Interviewer: How does a binder grip a surface where acidic side chains sit beside hydrophobic ones? Covering the nonpolar part risks stripping water from carboxylates, which then need new partners. That is the problem facing a nanobody against this ribosome-associated protein from the Terrabacteria group.

The target sequence is: MTETNAPDAQPLPIRDESIRLGQALKLASLVDDGAMARDVVTDGLVTVNGAVETRRGAQLHDGDVVEFAGEAFVVQAEQA

The starting nanobody is: QWQLVESGGGLVQAGGSLRLSCTASGFTLSDHANAWYRQTAGNEREWVAFILTSGSTYYAKSVKGRFTISRDNAKNTVYLQMNSLKPEDTAVYYCATKVIHDDGVTLSRYWGQGTPVTVSS

A model of the two together, with the target as the first chain:
Amino acid sequence: MTETNAPDAQPLPIRDESIRLGQALKLASLVDDGAMARDVVTDGLVTVNGAVETRRGAQLHDGDVVEFAGEAFVVQAEQA
Amino acid sequence: QWQLVESGGGLVQAGGSLRLSCTASGFTLSDHANAWYRQTAGNEREWVAFILTSGSTYYAKSVKGRFTISRDNAKNTVYLQMNSLKPEDTAVYYCATKVIHDDGVTLSRYWGQGTPVTVSS
């Protein structure tokens, strides 16, 4: 009982080639605001492509998968 | 061997209160973020609350103002105080601990076995 199946990742379309992790969490509605984004990322609750990411300014690109609180999204750079 | 054991669930009337407990063995709870989740039949588990290593707390919108997560480090126990309960709060409640492994990048989630809560109208 040390793992659960990863949730199905929902697409997160972005306009640019990349988006910062904290902004992506807000855009995906997984956090309420920037303070929550900072706290949950800094405390190691967010993974990017299965690895913990503790920097809310980390850049996400097309195909990157983020998981937090049992939800997941995949970045889709529509205009790359 | 790491374990999380929930207790305190039961049957309660709407408007009532209940306190859930989750006691850890084999590791120190306060070294990790701890959470409560809940699950109704036929649905995926829904996040309810976090308590971070810093002590900061966050709640799902559906429970904010009614539920309080807290931690007693001396007892290695995390609590969920549930007030003003509604029938919609009926679920099996799970304690979870998120663990960052020694490599600094691998995340695992440890679950208890769950404690059922029924809120009757």

Designer: Every structure and change in binding here is computed, not measured. Numbering runs sequentially along each chain, without an antibody scheme. In the binder's CDR2, F50 rests on target L45, F68 and A69, while L52 lies against target D39 and D43. Binder T53 and Y58 hydrogen-bond to target D43 and D39, respectively. CDR3 reaches across target G44, L45, T47, A51 and V52.

Interviewer: Should I prioritize L52M/R109W when choosing which binders to make?

Designer: No particular reason; predicted binding is about the same. Methionine keeps leucine's contacts with target D39 and D43 and adds the hydrophobic V40 and L45. Tryptophan gives up arginine's salt bridge to target E67 and finds no steady partner. The pose shifts, and gains may offset losses. The starting design remains the running best.

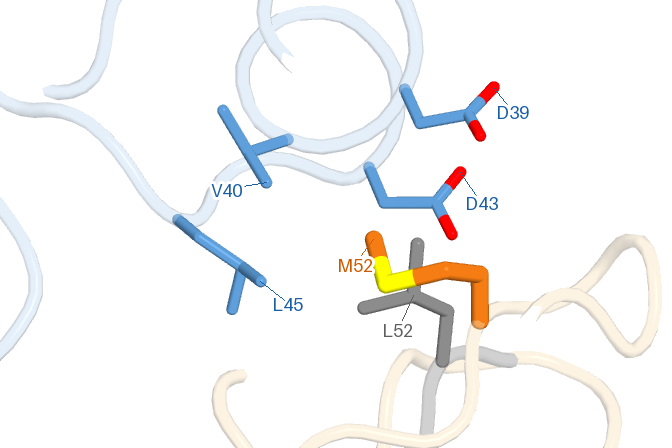
L52M beside target D39, V40, D43 and L45, with the old side chain gray, the new one orange and target residues blue. The close-ups each come from a single predicted structure, whose polar contacts are dashed; the description keeps to bonds found in a majority of the models.

Interviewer: For binding to the target, is L52G/G104Y an upgrade or a downgrade?

Designer: A predicted downgrade. Glycine removes the side chain lying against target D39 and D43, while tyrosine adds bulk where binder G104 only grazes target V52. Either could hurt, but the mutant has no reliable pose to show how.

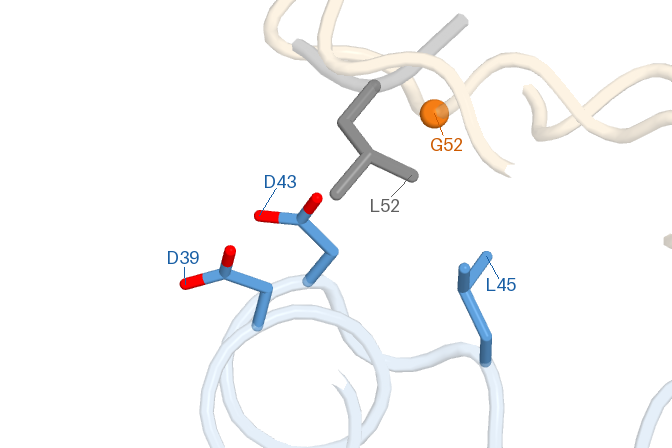
L52G near target D39, D43 and L45.

Interviewer: Evaluate the effect of Y58I/V105W on affinity.

Designer: Predicted affinity decreases. Isoleucine lacks the hydroxyl that tyrosine offers target D39. Tryptophan is much larger than the valine that touches target A51 and pairs backbones with target V52, so it may fit poorly. The complex is too uncertain to confirm either idea.

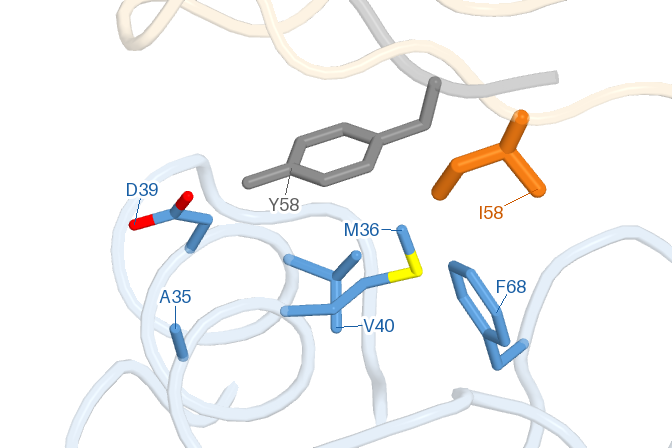
Y58I near target M36, D39 and F68.

Interviewer: Tell me if F50L/Y58R compromises binding or helps it.

Designer: Predicted binding is severely compromised, and no dependable pose emerges. Leucine replaces the ring covering target L45, F68 and A69, and arginine replaces the ring against target M36 and D39. I suspect lost packing outweighs any attraction between arginine and the aspartate.

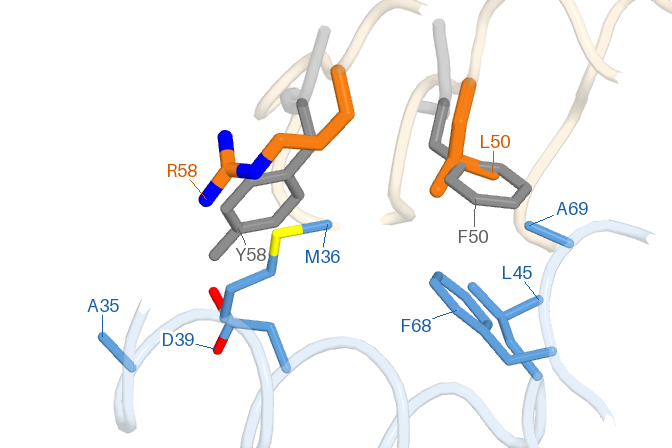
F50L/Y58R with target M36, D39, L45, F68 and A69.

Interviewer: If the running best acquires Y58K/L107Y, which direction would binding move?

Designer: Downward, the prediction says. Flexible lysine may be a poor substitute for a ring against target M36, and tyrosine may not fit where leucine meets target T47 and V52. The new contacts are unresolved, so both remain guesses.

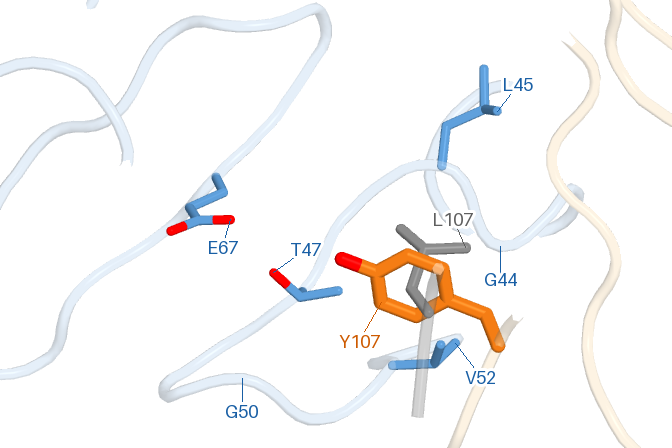
L107Y near target G44, L45, T47 and V52.

Interviewer: Should I prioritize S56T/V105T?

Designer: No particular reason; computed binding hardly changes. Binder position 56 just brushes target D39 either way. Threonine at 105 loses valine's contact with target A51 but keeps the backbone hydrogen bond to target V52, suggesting that the main chain matters more there than a hydrophobic side chain. Neither mutation is kept.

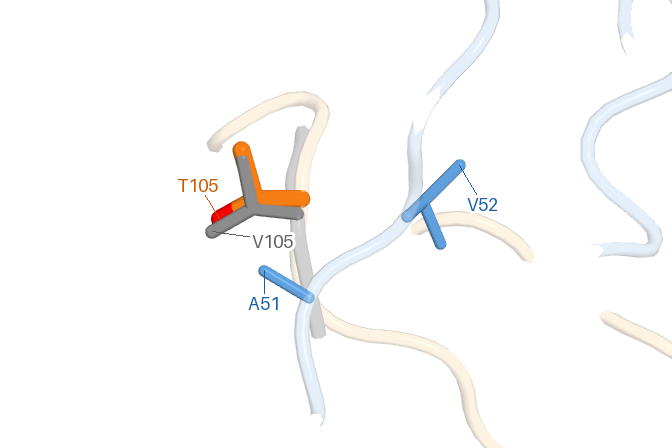
V105T beside target A51 and V52.

Interviewer: Is Y58V/R109K an upgrade or a downgrade?

Designer: Neither; it is a predicted sideways move and is not carried forward. The pose shifts. Valine touches target M36 and F68 without tyrosine's bond to D39, and the salt bridge from binder 109 moves from target E67 to E3. The backbone bond to target V52 goes, as does some packing by binder F50 and K98. However, binder S54 now hydrogen-bonds to target D39, and binder L52 and S56 gain packing, which may compensate.

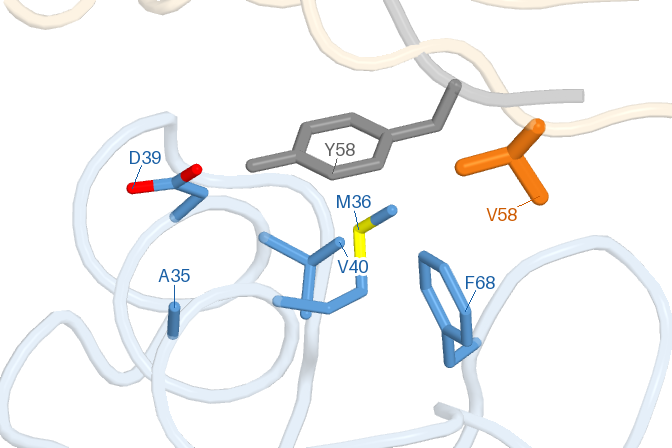
Y58V with target M36, D39 and F68.

Interviewer: Evaluate the effect of Y58E/Y110W on affinity.

Designer: Modelled affinity decreases sharply. Glutamate would bring a negative charge to where tyrosine bonds with target D39, so repulsion is plausible. Binder Y110 has no steady target contact to lose, though without a trustworthy pose I cannot exclude a cost from tryptophan.

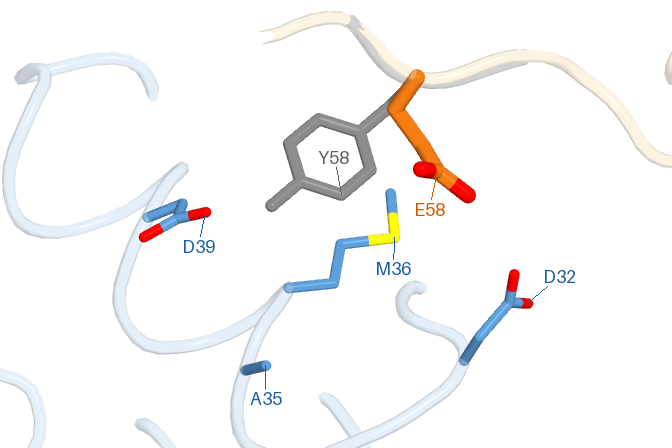
Y58E laid onto the earlier design's pose, near target D32, M36 and D39.

Interviewer: Tell me whether L52Y/K98R strengthens or compromises binding.

Designer: It is predicted to compromise it. Tyrosine may be too bulky for leucine's place against target D39 and D43, and arginine may sit differently from lysine on target L45. Where either ends up is unclear.

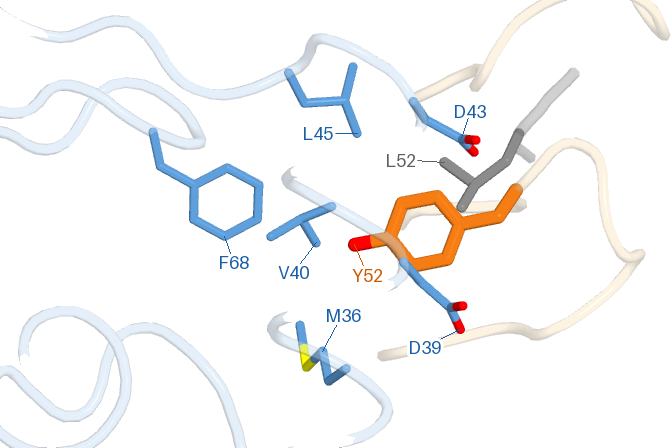
L52Y near target D39, V40, D43 and L45.

Interviewer: Suppose the running best acquires L52F/R109I. Which way would binding move?

Designer: The expected direction is downward. Phenylalanine puts a rigid ring where leucine meets target D39 and D43, and isoleucine cannot keep the salt bridge to target E67. With no settled pose, this mutant alone cannot separate those costs.

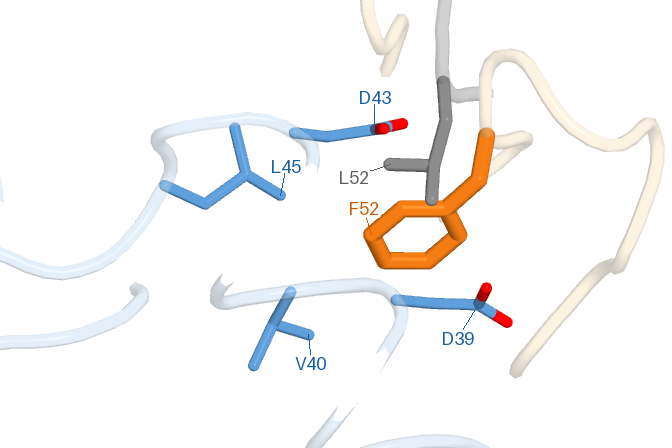
L52F near target D39, V40, D43 and L45.

Interviewer: Should I prioritize V105R/R109I?

Designer: Yes; predicted binding rises, and this becomes the running best. Arginine at 105 keeps valine's contact with target A51 and backbone bond to V52, while isoleucine loses the bridge to target E67 and gains nothing steady. The contacts don't explain the improvement. They do suggest that the bridge is dispensable, which casts suspicion on L52F in the previous mutant.

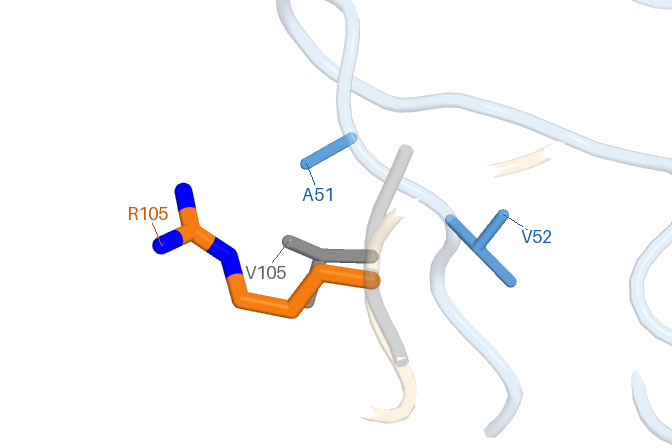
V105R beside target A51 and V52.

Interviewer: Is S56Y/L107H an upgrade or a downgrade?

Designer: A downgrade, as modelled. Tyrosine, like serine, only skims target D39, and histidine trades leucine's contact with target T47 for V52. In the shifted pose, binder K98 gains target G44 and binder L52 gains target L45. But binder A33 and F50 lose packing, and binder Y58 loses its bond to target D39, which may cost more.

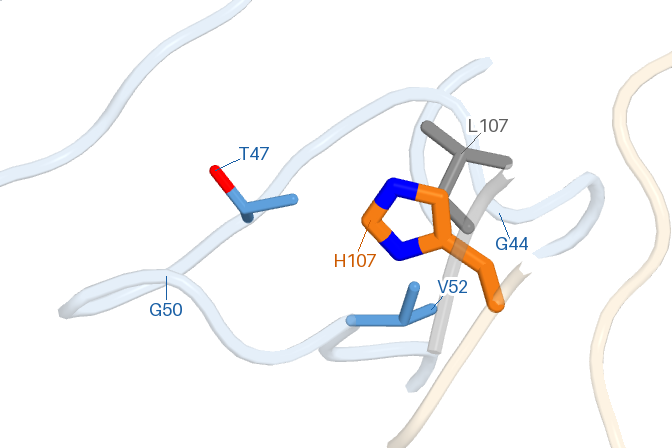
L107H with target G44, T47 and V52.

Interviewer: Evaluate the effect of L52K/L107D on affinity.

Designer: Predicted affinity drops steeply, with no credible pose. Two leucines, one against target D39 and D43 and the other on target T47, become charged. Lysine might seem suited to the aspartates, but burying charges costs hydration, and the new aspartate faces an already acidic target.

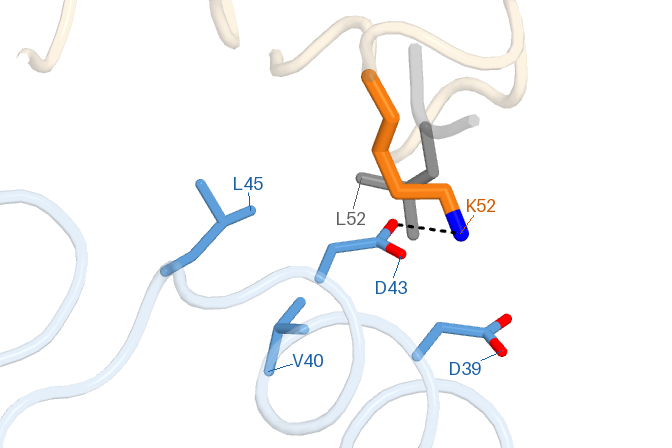
L52K near target D39, V40, D43 and L45.

Interviewer: Tell me if F50Q/L52N compromises binding or improves it.

Designer: Computed binding is heavily compromised. Polar amides replace the phenylalanine on target L45, F68 and A69 and the leucine against target D39 and D43. Their placement is uncertain, but CDR2 probably loses much of its hydrophobic grip.

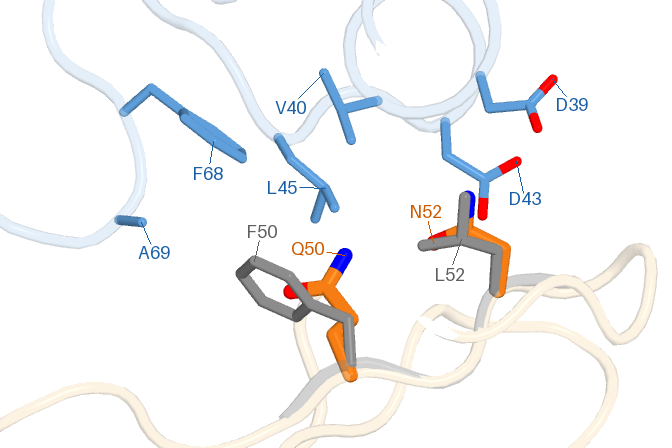
F50Q/L52N laid onto the earlier design's pose, with target D39, D43, L45, F68 and A69.

Interviewer: If the running best acquires I100L/T106S, where would binding go?

Designer: Upward, by prediction, and both mutations are kept. Leucine retains isoleucine's contact with target G44 and also reaches target T54, while serine gives up threonine's faint touch on target V52. Elsewhere, binder A33 gains target D43, binder S56 hydrogen-bonds to target D39, binder L52 trades target D43 for V40, and binder F50 leaves target A69. The benefit may come from this wider resettling.

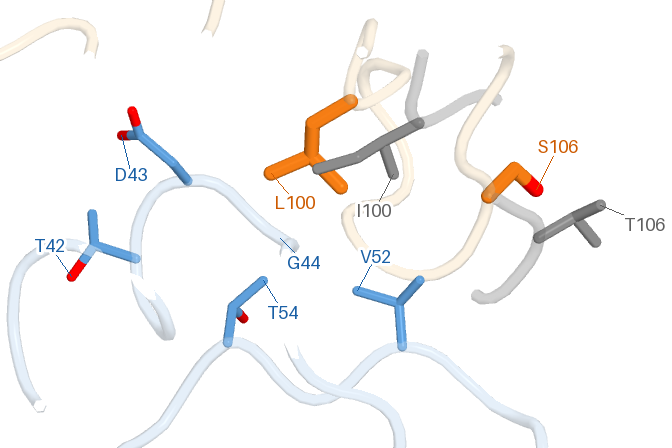
I100L/T106S with target G44, V52 and T54.

Interviewer: Should I prioritize K98F/L100V?

Designer: No particular reason; expected binding stays level, so the running best stands. Phenylalanine rests on target L45 as lysine does, and valine keeps target G44 while exchanging T54 for V52. Packing elsewhere is reshuffled and binder S56 loses its bond to target D39, apparently an even trade overall.

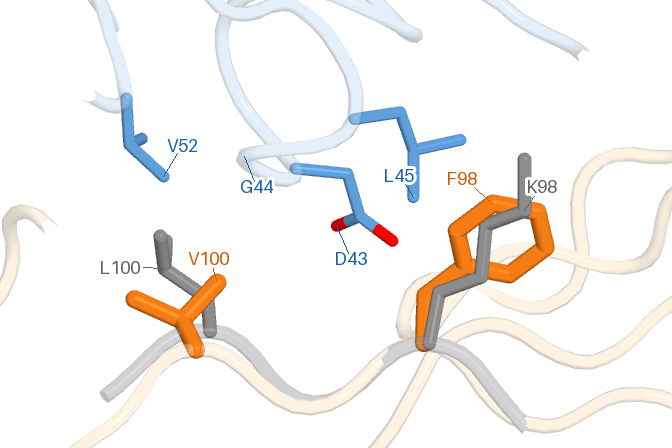
K98F/L100V near target G44, L45 and V52, with the old binder laid onto the new pose.

Interviewer: Is K98Y/L107R an upgrade or a downgrade?

Designer: A large predicted upgrade, and the new running best. Leucine at 107 only grazes target D43, G44 and V52, whereas arginine lies against V52 and hydrogen-bonds to the backbone of target G44 and L45. Its guanidinium group is a natural donor for carbonyl oxygens. Tyrosine keeps lysine's contact with target L45, binder F50 regains target A69, and binder L100 moves from target T54 to V52. The new bonds are a plausible cause, but neither mutation is tested alone.

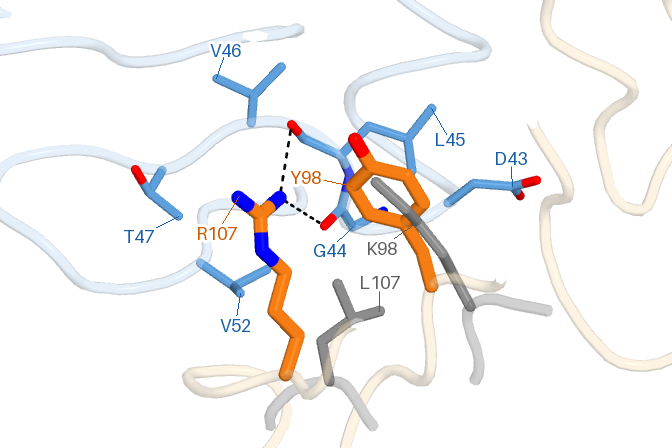
K98Y/L107R with target D43, G44, L45 and V52.

Interviewer: Evaluate the effect of L100Q/S106L on affinity.

Designer: No discernible effect on predicted affinity, so neither is kept. Glutamine swaps leucine's packing on target V52 for a hydrogen bond to the backbone of target D43, and binder 106 stays at the fringe of target V52. Binder R107 loses its bond to target G44 and binder L52 leaves target V40, perhaps cancelling the gain.

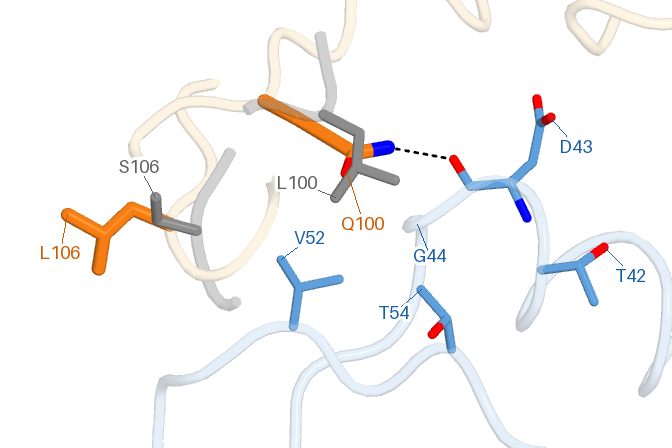
L100Q/S106L with target D43, G44 and V52.

Interviewer: Which design comes out best overall?

Designer: The one carrying K98Y/I100L/V105R/T106S/L107R/R109I, all in CDR3. It is predicted to bind far better than the start, with a confidently modelled interface.

Its sequence is: QWQLVESGGGLVQAGGSLRLSCTASGFTLSDHANAWYRQTAGNEREWVAFILTSGSTYYAKSVKGRFTISRDNAKNTVYLQMNSLKPEDTAVYYCATYVLHDDGRSRSIYWGQGTPVTVSS

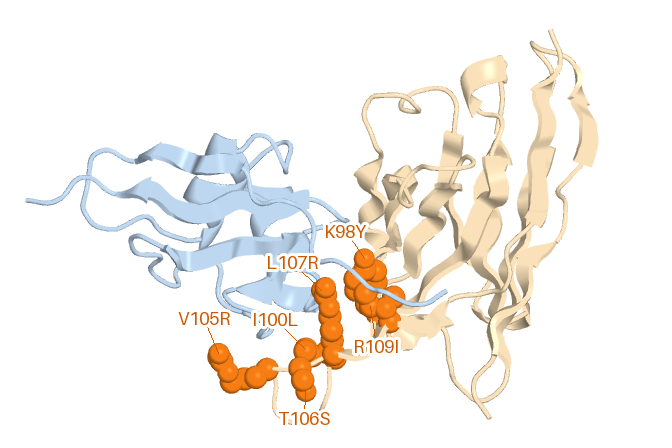
The whole final complex, with the target pale blue, the binder pale orange and side chains that differ from the start as orange spheres.

Interviewer: What does this target want from a binder?

Designer: The predictions favor hydrophobic packing with well-placed hydrogen-bond donors. In CDR2, that means phenylalanine at 50 over target L45, F68 and A69, leucine or perhaps methionine at 52 against target D39 and V40, and threonine at 53 bonding to target D43. Tyrosine at 58 serves both target M36 and D39; the only replacement that breaks even is valine, in a shifted pose where another donor reaches that aspartate.

In CDR3, they favor tyrosine at 98 on target L45 together with arginine at 107 bonding to the backbone of target G44 and L45. Target V52 takes packing from leucine at 100 and a backbone bond from position 105, which accepts valine, threonine or arginine. The salt bridge from binder 109 appears optional.

Because the mutations come in pairs, the warnings are inferences. The predictions disfavor glycine, aromatic rings, lysine or asparagine at binder 52, losing the ring at 50, either charge at 58, and aspartate at 107. Positive charge alone does not seem enough for this acidic surface; the favored design keeps the hydrophobic patch covered while giving nearby oxygens a partner.